Interviewer: The starting design is a nanobody against a Clostridium transposon-transfer assisting protein.

The target reads: MKKSFNKEELTIMSFYNCDDRIKLINQLESVVENVDEVEIESEINEIVIKLKGMTNDEFKEIDFKNIIEIEEDI

The nanobody reads: EVQLVESGGGVVQPGGSLRLSCAASGFTGLLLDMYWYRQAAGIERELIASITIRGEPYYVDSVKGRFTISRDNSENTMYLQMNSLRAEDTGLYYCTALILLYESGRYLLRDYWGQGTLVTVSS

How does it sit?

Designer: Numbering sequentially along each chain, not by an antibody scheme, binder L32 in CDR1 and L98 and L109 in CDR3 gather around target F15. CDR2 meets target Y16, while binder Y107 lies against helical residues and the L109 backbone pairs with the target's acidic tail. All structures and outcomes here are computed, and only experiments could confirm them.

Interviewer: Binder R54 in CDR2 touches target Y16, C18 and Q27, close to K23. What happens to binding with R54->V?

Designer: It is predicted to improve. Valine keeps target Y16 and Q27, and removing a positive charge near K23 probably relieves repulsion, although binder R110 loses its salt bridge to target D73. This variant becomes the template, the best design so far, on which substitutions are made.

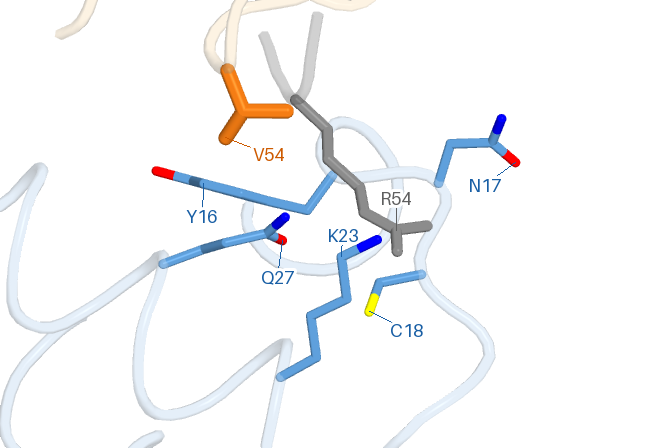
R54->V, with the old side chain gray, the new one orange, and target residues including Y16, K23 and Q27 blue. These views use one predicted model apiece and draw its polar contacts as dashes; a bond that most other predictions lack is treated as absent in the text.

Interviewer: Binder Y107 contacts target E8, I40 and E43 and hydrogen-bonds to the E39 backbone. Real talk, is Y107->T bad news?

Designer: Yes, predicted binding suffers badly, and no reliable pose emerges. Threonine is probably too short to span that surface. The template keeps tyrosine.

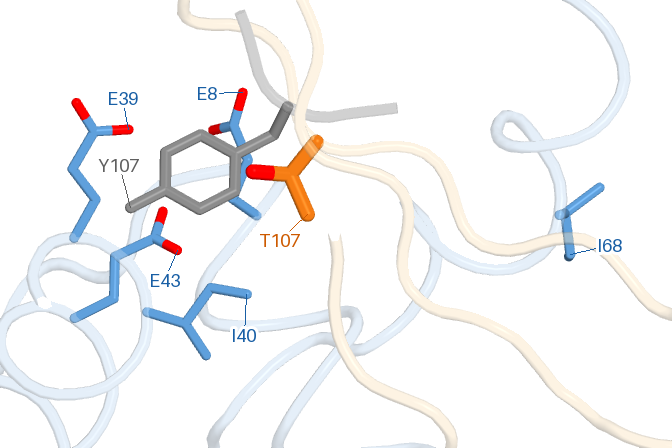
Y107->T beside target E8, E39, I40 and E43.

Interviewer: Binder L32 rests on target F15. Weaker or stronger with L32->M?

Designer: Neither, by prediction. Methionine also rests on target F15, apparently a comparable hydrophobic fit, so the template is unchanged.

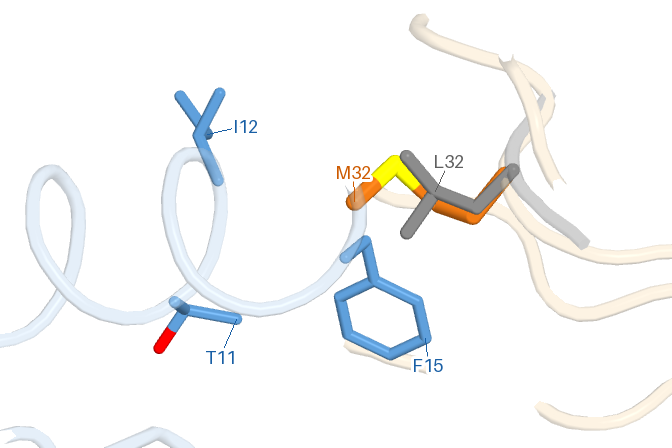
L32->M near target T11, I12 and F15.

Interviewer: What happens when that leucine beside target F15 becomes tryptophan, L32->W?

Designer: Binding is expected to deteriorate sharply, with no dependable placement of the nanobody. The large, rigid rings probably don't fit where flexible methionine does. Leucine stays.

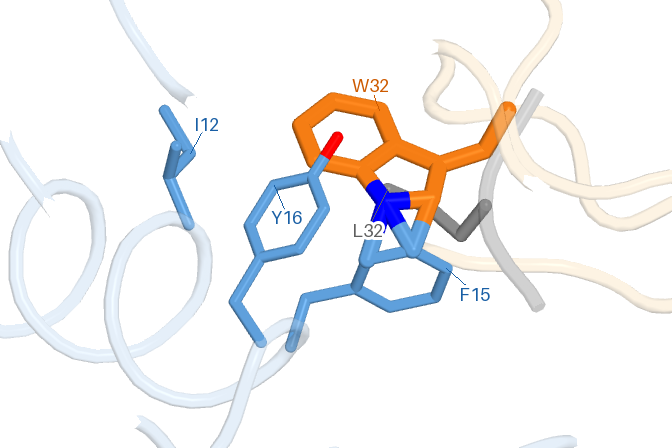
L32->W near target I12, F15 and Y16.

Interviewer: Binder L100 in CDR3 lies against target I12 and I40. Is L100->W bad news?

Designer: Yes, modelled binding falls steeply, so it is dropped. The complex has no trustworthy arrangement to inspect, but the space by those isoleucines may be too tight for tryptophan.

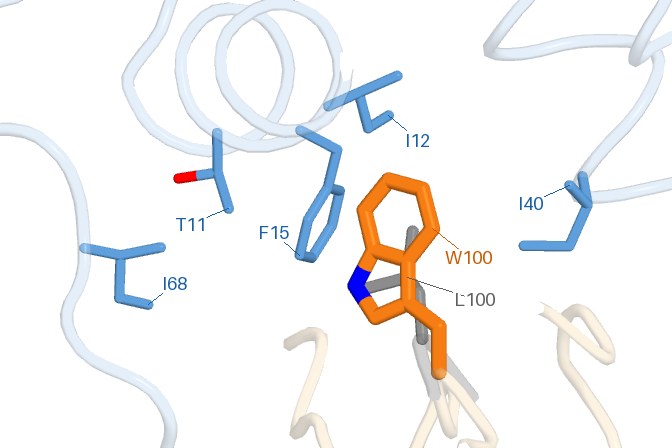
L100->W among target I12, F15 and I40.

Interviewer: Binder L98 touches target F15 and I70. Weaker or stronger with L98->Y?

Designer: Weaker in the prediction, so leucine remains. Tyrosine keeps both partners, and binder R110 even gains a salt bridge to target D73. The contacts don't explain the decline.

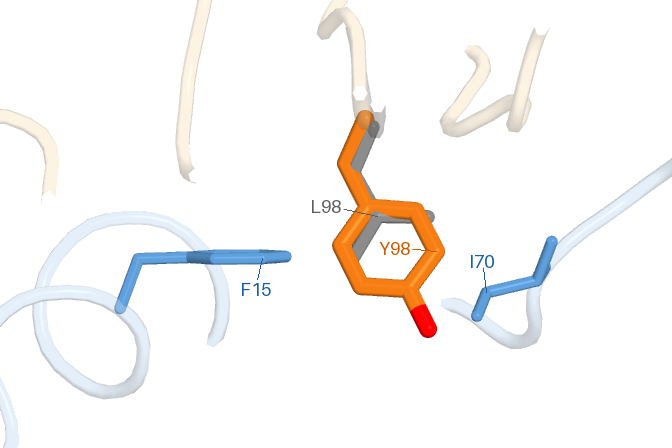
L98->Y with target F15 and I70.

Interviewer: In the template, CDR3 residue R110 forms a salt bridge with target E71. What does R110->K do?

Designer: Computed binding stays about level. Lysine pairs with target D73 instead, while binder R106 picks up target E71. Either positive side chain seems to suit this acidic stretch, and the template keeps arginine.

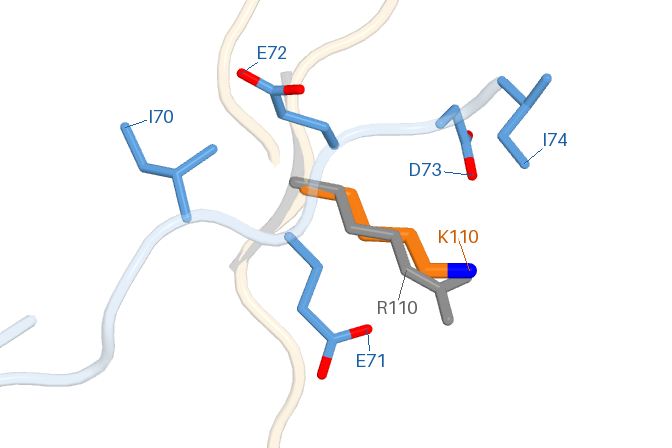
R110->K alongside target E71, E72 and D73.

Interviewer: Binder L109 nestles against target F15, I68 and I70, with a backbone hydrogen bond to E71. Frankly, is L109->R bad news?

Designer: Yes, predicted binding is far weaker. Arginine keeps target I70 and makes backbone bonds to E71 and D73, but loses F15 and I68. Binder L98 also comes away from target F15 and I70. A charge probably disrupts this hydrophobic cluster, so leucine stays.

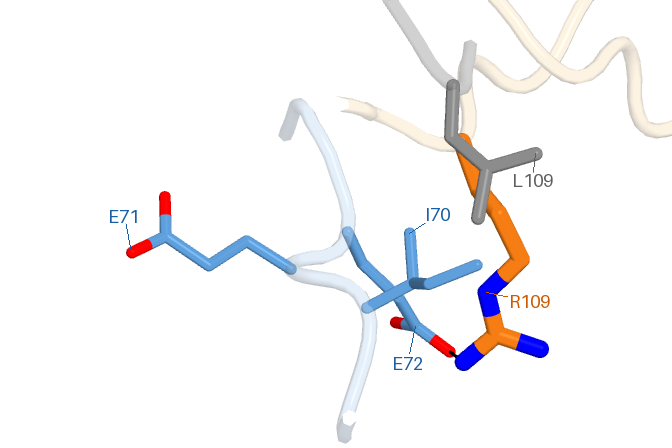
L109->R near target I70, E71 and E72, with the old binder laid onto the new pose.

Interviewer: Back to binder Y107, against target E8, E39, I40 and E43. Weaker or stronger with Y107->D?

Designer: Much weaker, as modelled, and without a credible pose. Aspartate removes the ring and brings a negative charge toward glutamates that likely repel it. It isn't kept.

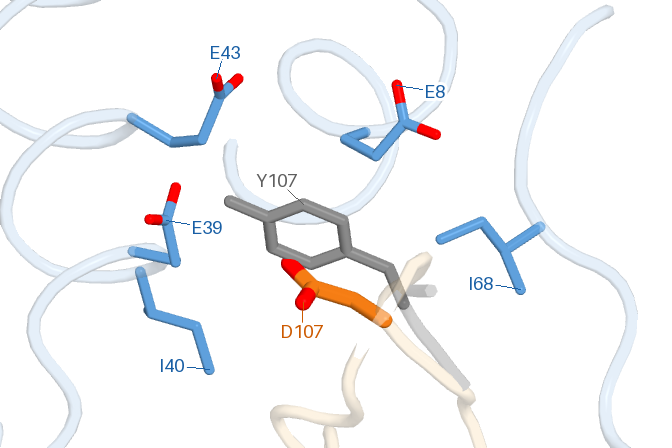
Y107->D laid onto the earlier design's pose, beside target E8, E39, I40 and E43.

Interviewer: What happens with L109->K, replacing the leucine on target F15, I68 and I70?

Designer: Binding is predicted to deteriorate. Lysine touches target I70 and E72 and bonds through its backbone to E71 and D73, but gives up F15 and I68. As with arginine, extra backbone pairing seems not to repay the lost packing. The template stands.

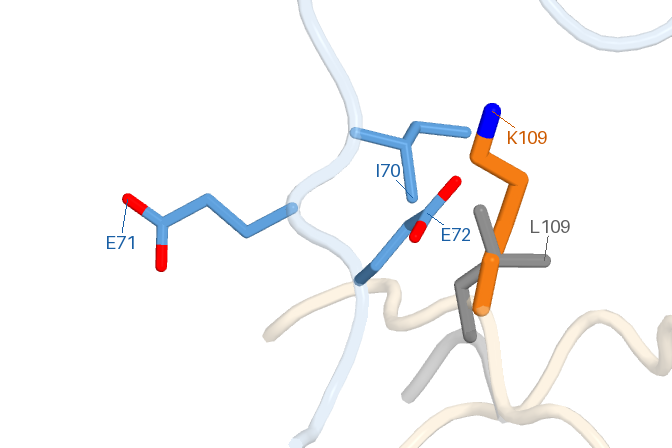
L109->K near target I70, E71 and E72, with the old binder overlaid on the new pose.

Interviewer: Binder V54 touches target Y16 and Q27. Is V54->D bad news?

Designer: Yes, expected binding suffers greatly, and the pose becomes uncertain. Since valine outranks both arginine and aspartate, this spot appears to prefer nonpolar contact to either charge. Valine stays.

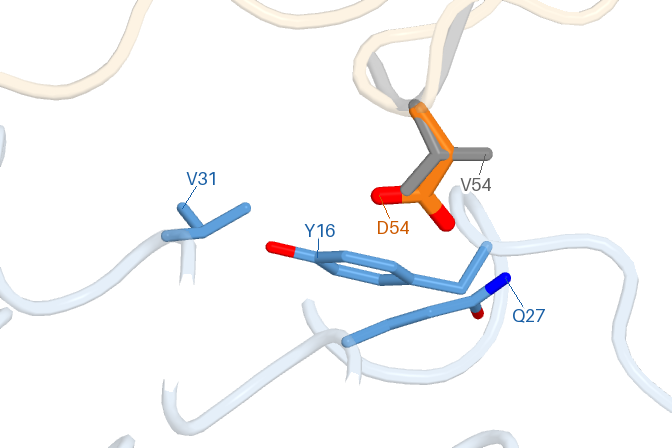
V54->D laid onto the earlier design's pose, near target Y16, Q27 and V31.

Interviewer: Binder L108 in CDR3 only grazes target E71. Weaker or stronger with L108->G?

Designer: Weaker, by prediction, so it is set aside. Glycine makes no consistent target contact. With so little contact to lose, the cost may come from a floppier loop between binder Y107 and L109.

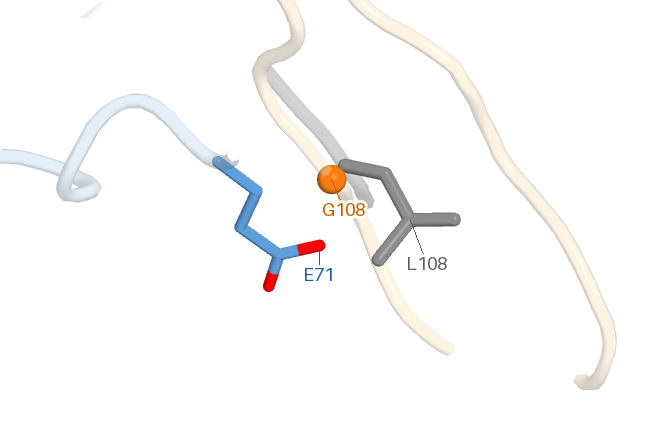
L108->G beside target E71.

Interviewer: What happens with Y107->Q, where tyrosine spans target E8, E39, I40 and E43?

Designer: Computed binding deteriorates severely, with no convincing docked arrangement. Glutamine is neutral and longer than threonine, yet presumably cannot replace a broad, flat ring. Tyrosine remains.

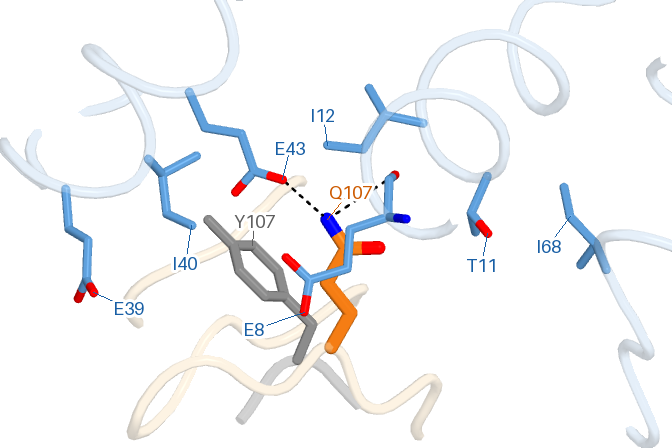
Y107->Q among target E8, I12, E39, I40 and E43.

Interviewer: Real talk, is L98->N bad news, given that this leucine leans on target F15 and I70?

Designer: Yes, predicted binding suffers. Asparagine retains target F15 but loses I70, and binder Y112 loses target D73. A shorter, polar side chain probably covers this hydrophobic patch less well. The template keeps leucine.

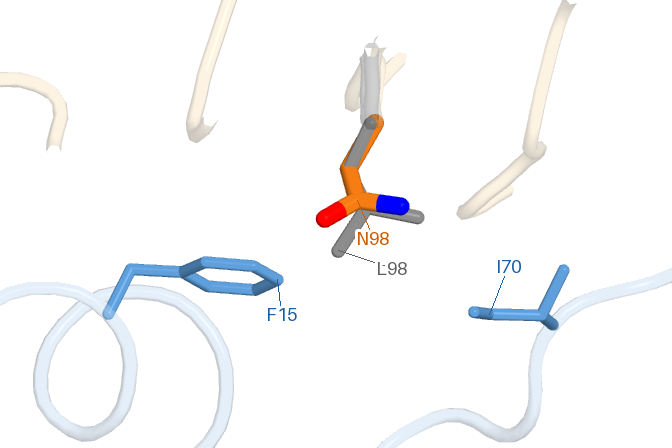
L98->N with target F15 and I70.

Interviewer: Weaker or stronger with L109->Y, in place of the leucine against target F15, I68 and I70?

Designer: Weaker, as modelled. Tyrosine touches target F15, I70 and E72, with backbone bonds to E71 and D73, but misses I68. Binder L98 also loses target F15. Shape seems to matter here as well as hydrophobicity, and leucine stays.

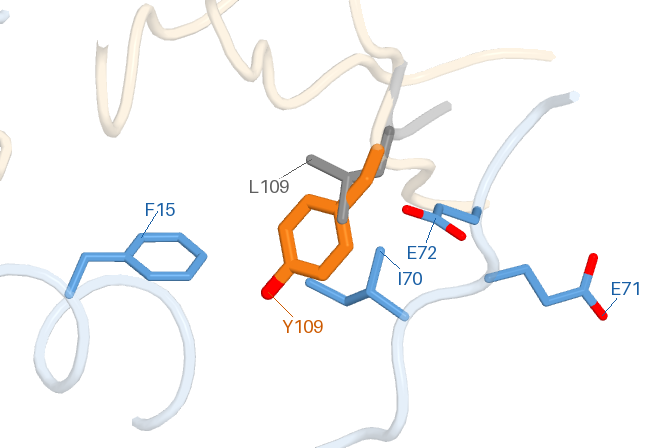
L109->Y near target F15, I70, E71 and E72, with the old binder laid onto the new pose.

Interviewer: Binder D111 in CDR3 merely brushes target I70 through D73. What happens with D111->L?

Designer: Binding is expected to improve. Leucine's backbone hydrogen-bonds to the backbone of target E71 and D73. Removing a negative charge probably lets the loop settle against the acidic tail. This variant becomes the template.

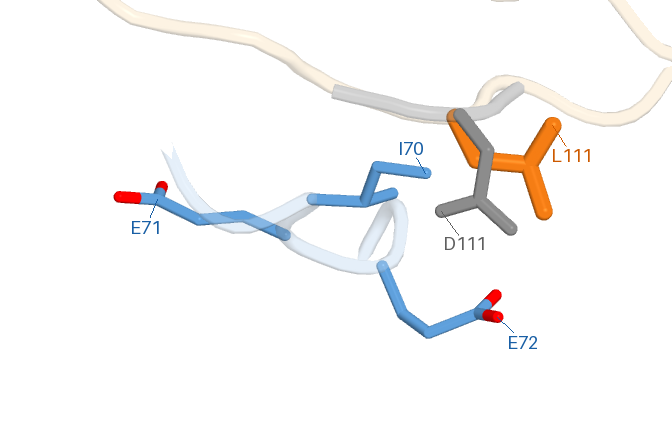
D111->L alongside target I70, E71 and E72.

Interviewer: Binder T52 in CDR2 has only glancing contact with target F15. Is T52->W bad news?

Designer: Yes, predicted binding drops heavily, and no clear pose remains. Light contact need not mean spare room, and tryptophan may crowd the interface or distort its own loop. Threonine is retained.

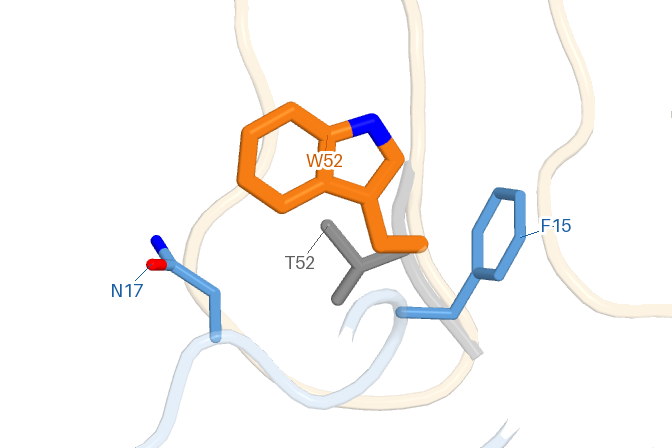
T52->W laid onto the earlier design's pose, near target F15 and N17.

Interviewer: In this template, Y107 contacts target E8, I40 and E43 and bonds to the E39 backbone. Weaker or stronger with Y107->H?

Designer: Weaker in the prediction. Histidine touches target E8 and hydrogen-bonds to E43, but loses I40 and the E39 backbone bond. Its smaller ring seems to do only part of the job, so tyrosine stays.

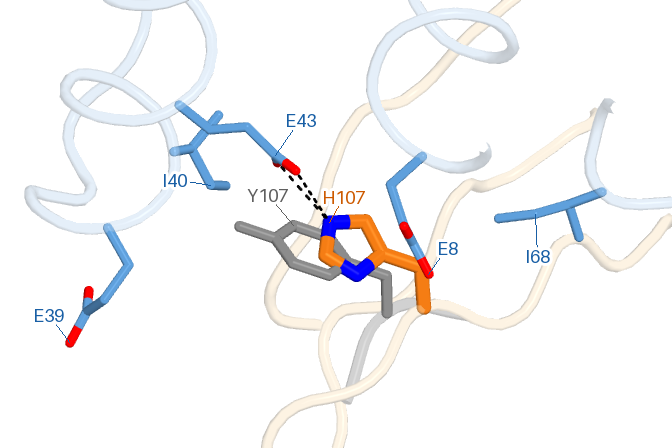
Y107->H beside target E8, E39, I40 and E43.

Interviewer: Binder L32 still sits on target F15. What happens with L32->V?

Designer: Modelled binding improves, and valine joins the template. It keeps target F15, which binder L30, I53 and L100 now also reach, while binder D33 and L98 let go. The smaller side chain may let the loops close differently around that ring.

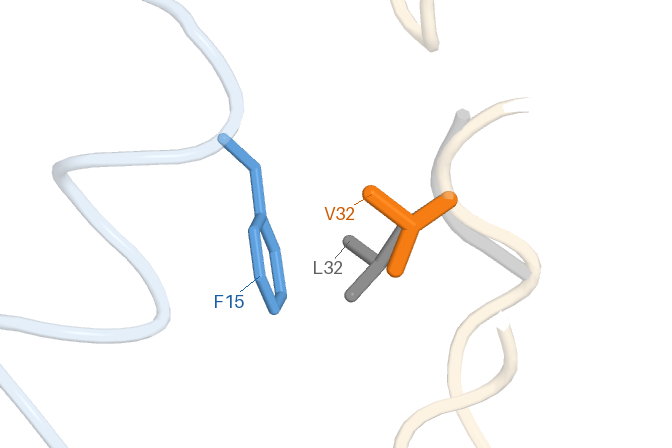
L32->V beside target F15.

Interviewer: Which variant ranks highest overall?

Designer: The one carrying R54->V, D111->L and L32->V. It is predicted to bind far better than the starting design, and its interface is modelled with confidence.

Its sequence is: EVQLVESGGGVVQPGGSLRLSCAASGFTGLLVDMYWYRQAAGIERELIASITIVGEPYYVDSVKGRFTISRDNSENTMYLQMNSLRAEDTGLYYCTALILLYESGRYLLRLYWGQGTLVTVSS

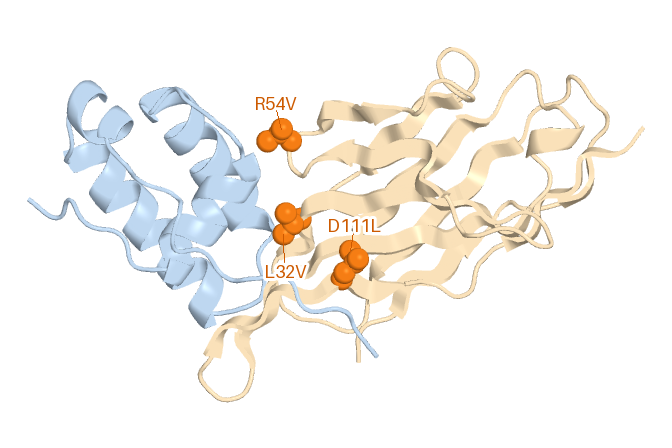
The whole final complex, with the target pale blue, the binder pale orange, and the side chains from R54->V, D111->L and L32->V as orange spheres.

Interviewer: So what does this target want from a binder?

Designer: The predictions favor modestly sized hydrophobic side chains around target I12, F15, I40 and I70: valine at binder position 32, isoleucine at 53, and leucine at 98, 100 and 109. They also favor nonpolar valine at binder 54, against target Y16 and Q27. At binder 107, tyrosine outranks every alternative tried, probably because it combines ring packing with a hydrogen bond to the target E39 backbone.

Along the target's acidic tail, they favor backbone pairing from binder 109 and 111, with leucine over aspartate at 111, and accept either arginine or lysine at 110. On the binder, they argue against tryptophan at 32, 52 or 100, aspartate at 54 or 107, positive charge at 54 or 109, tyrosine at 98 or 109, asparagine at 98, and glycine at 108.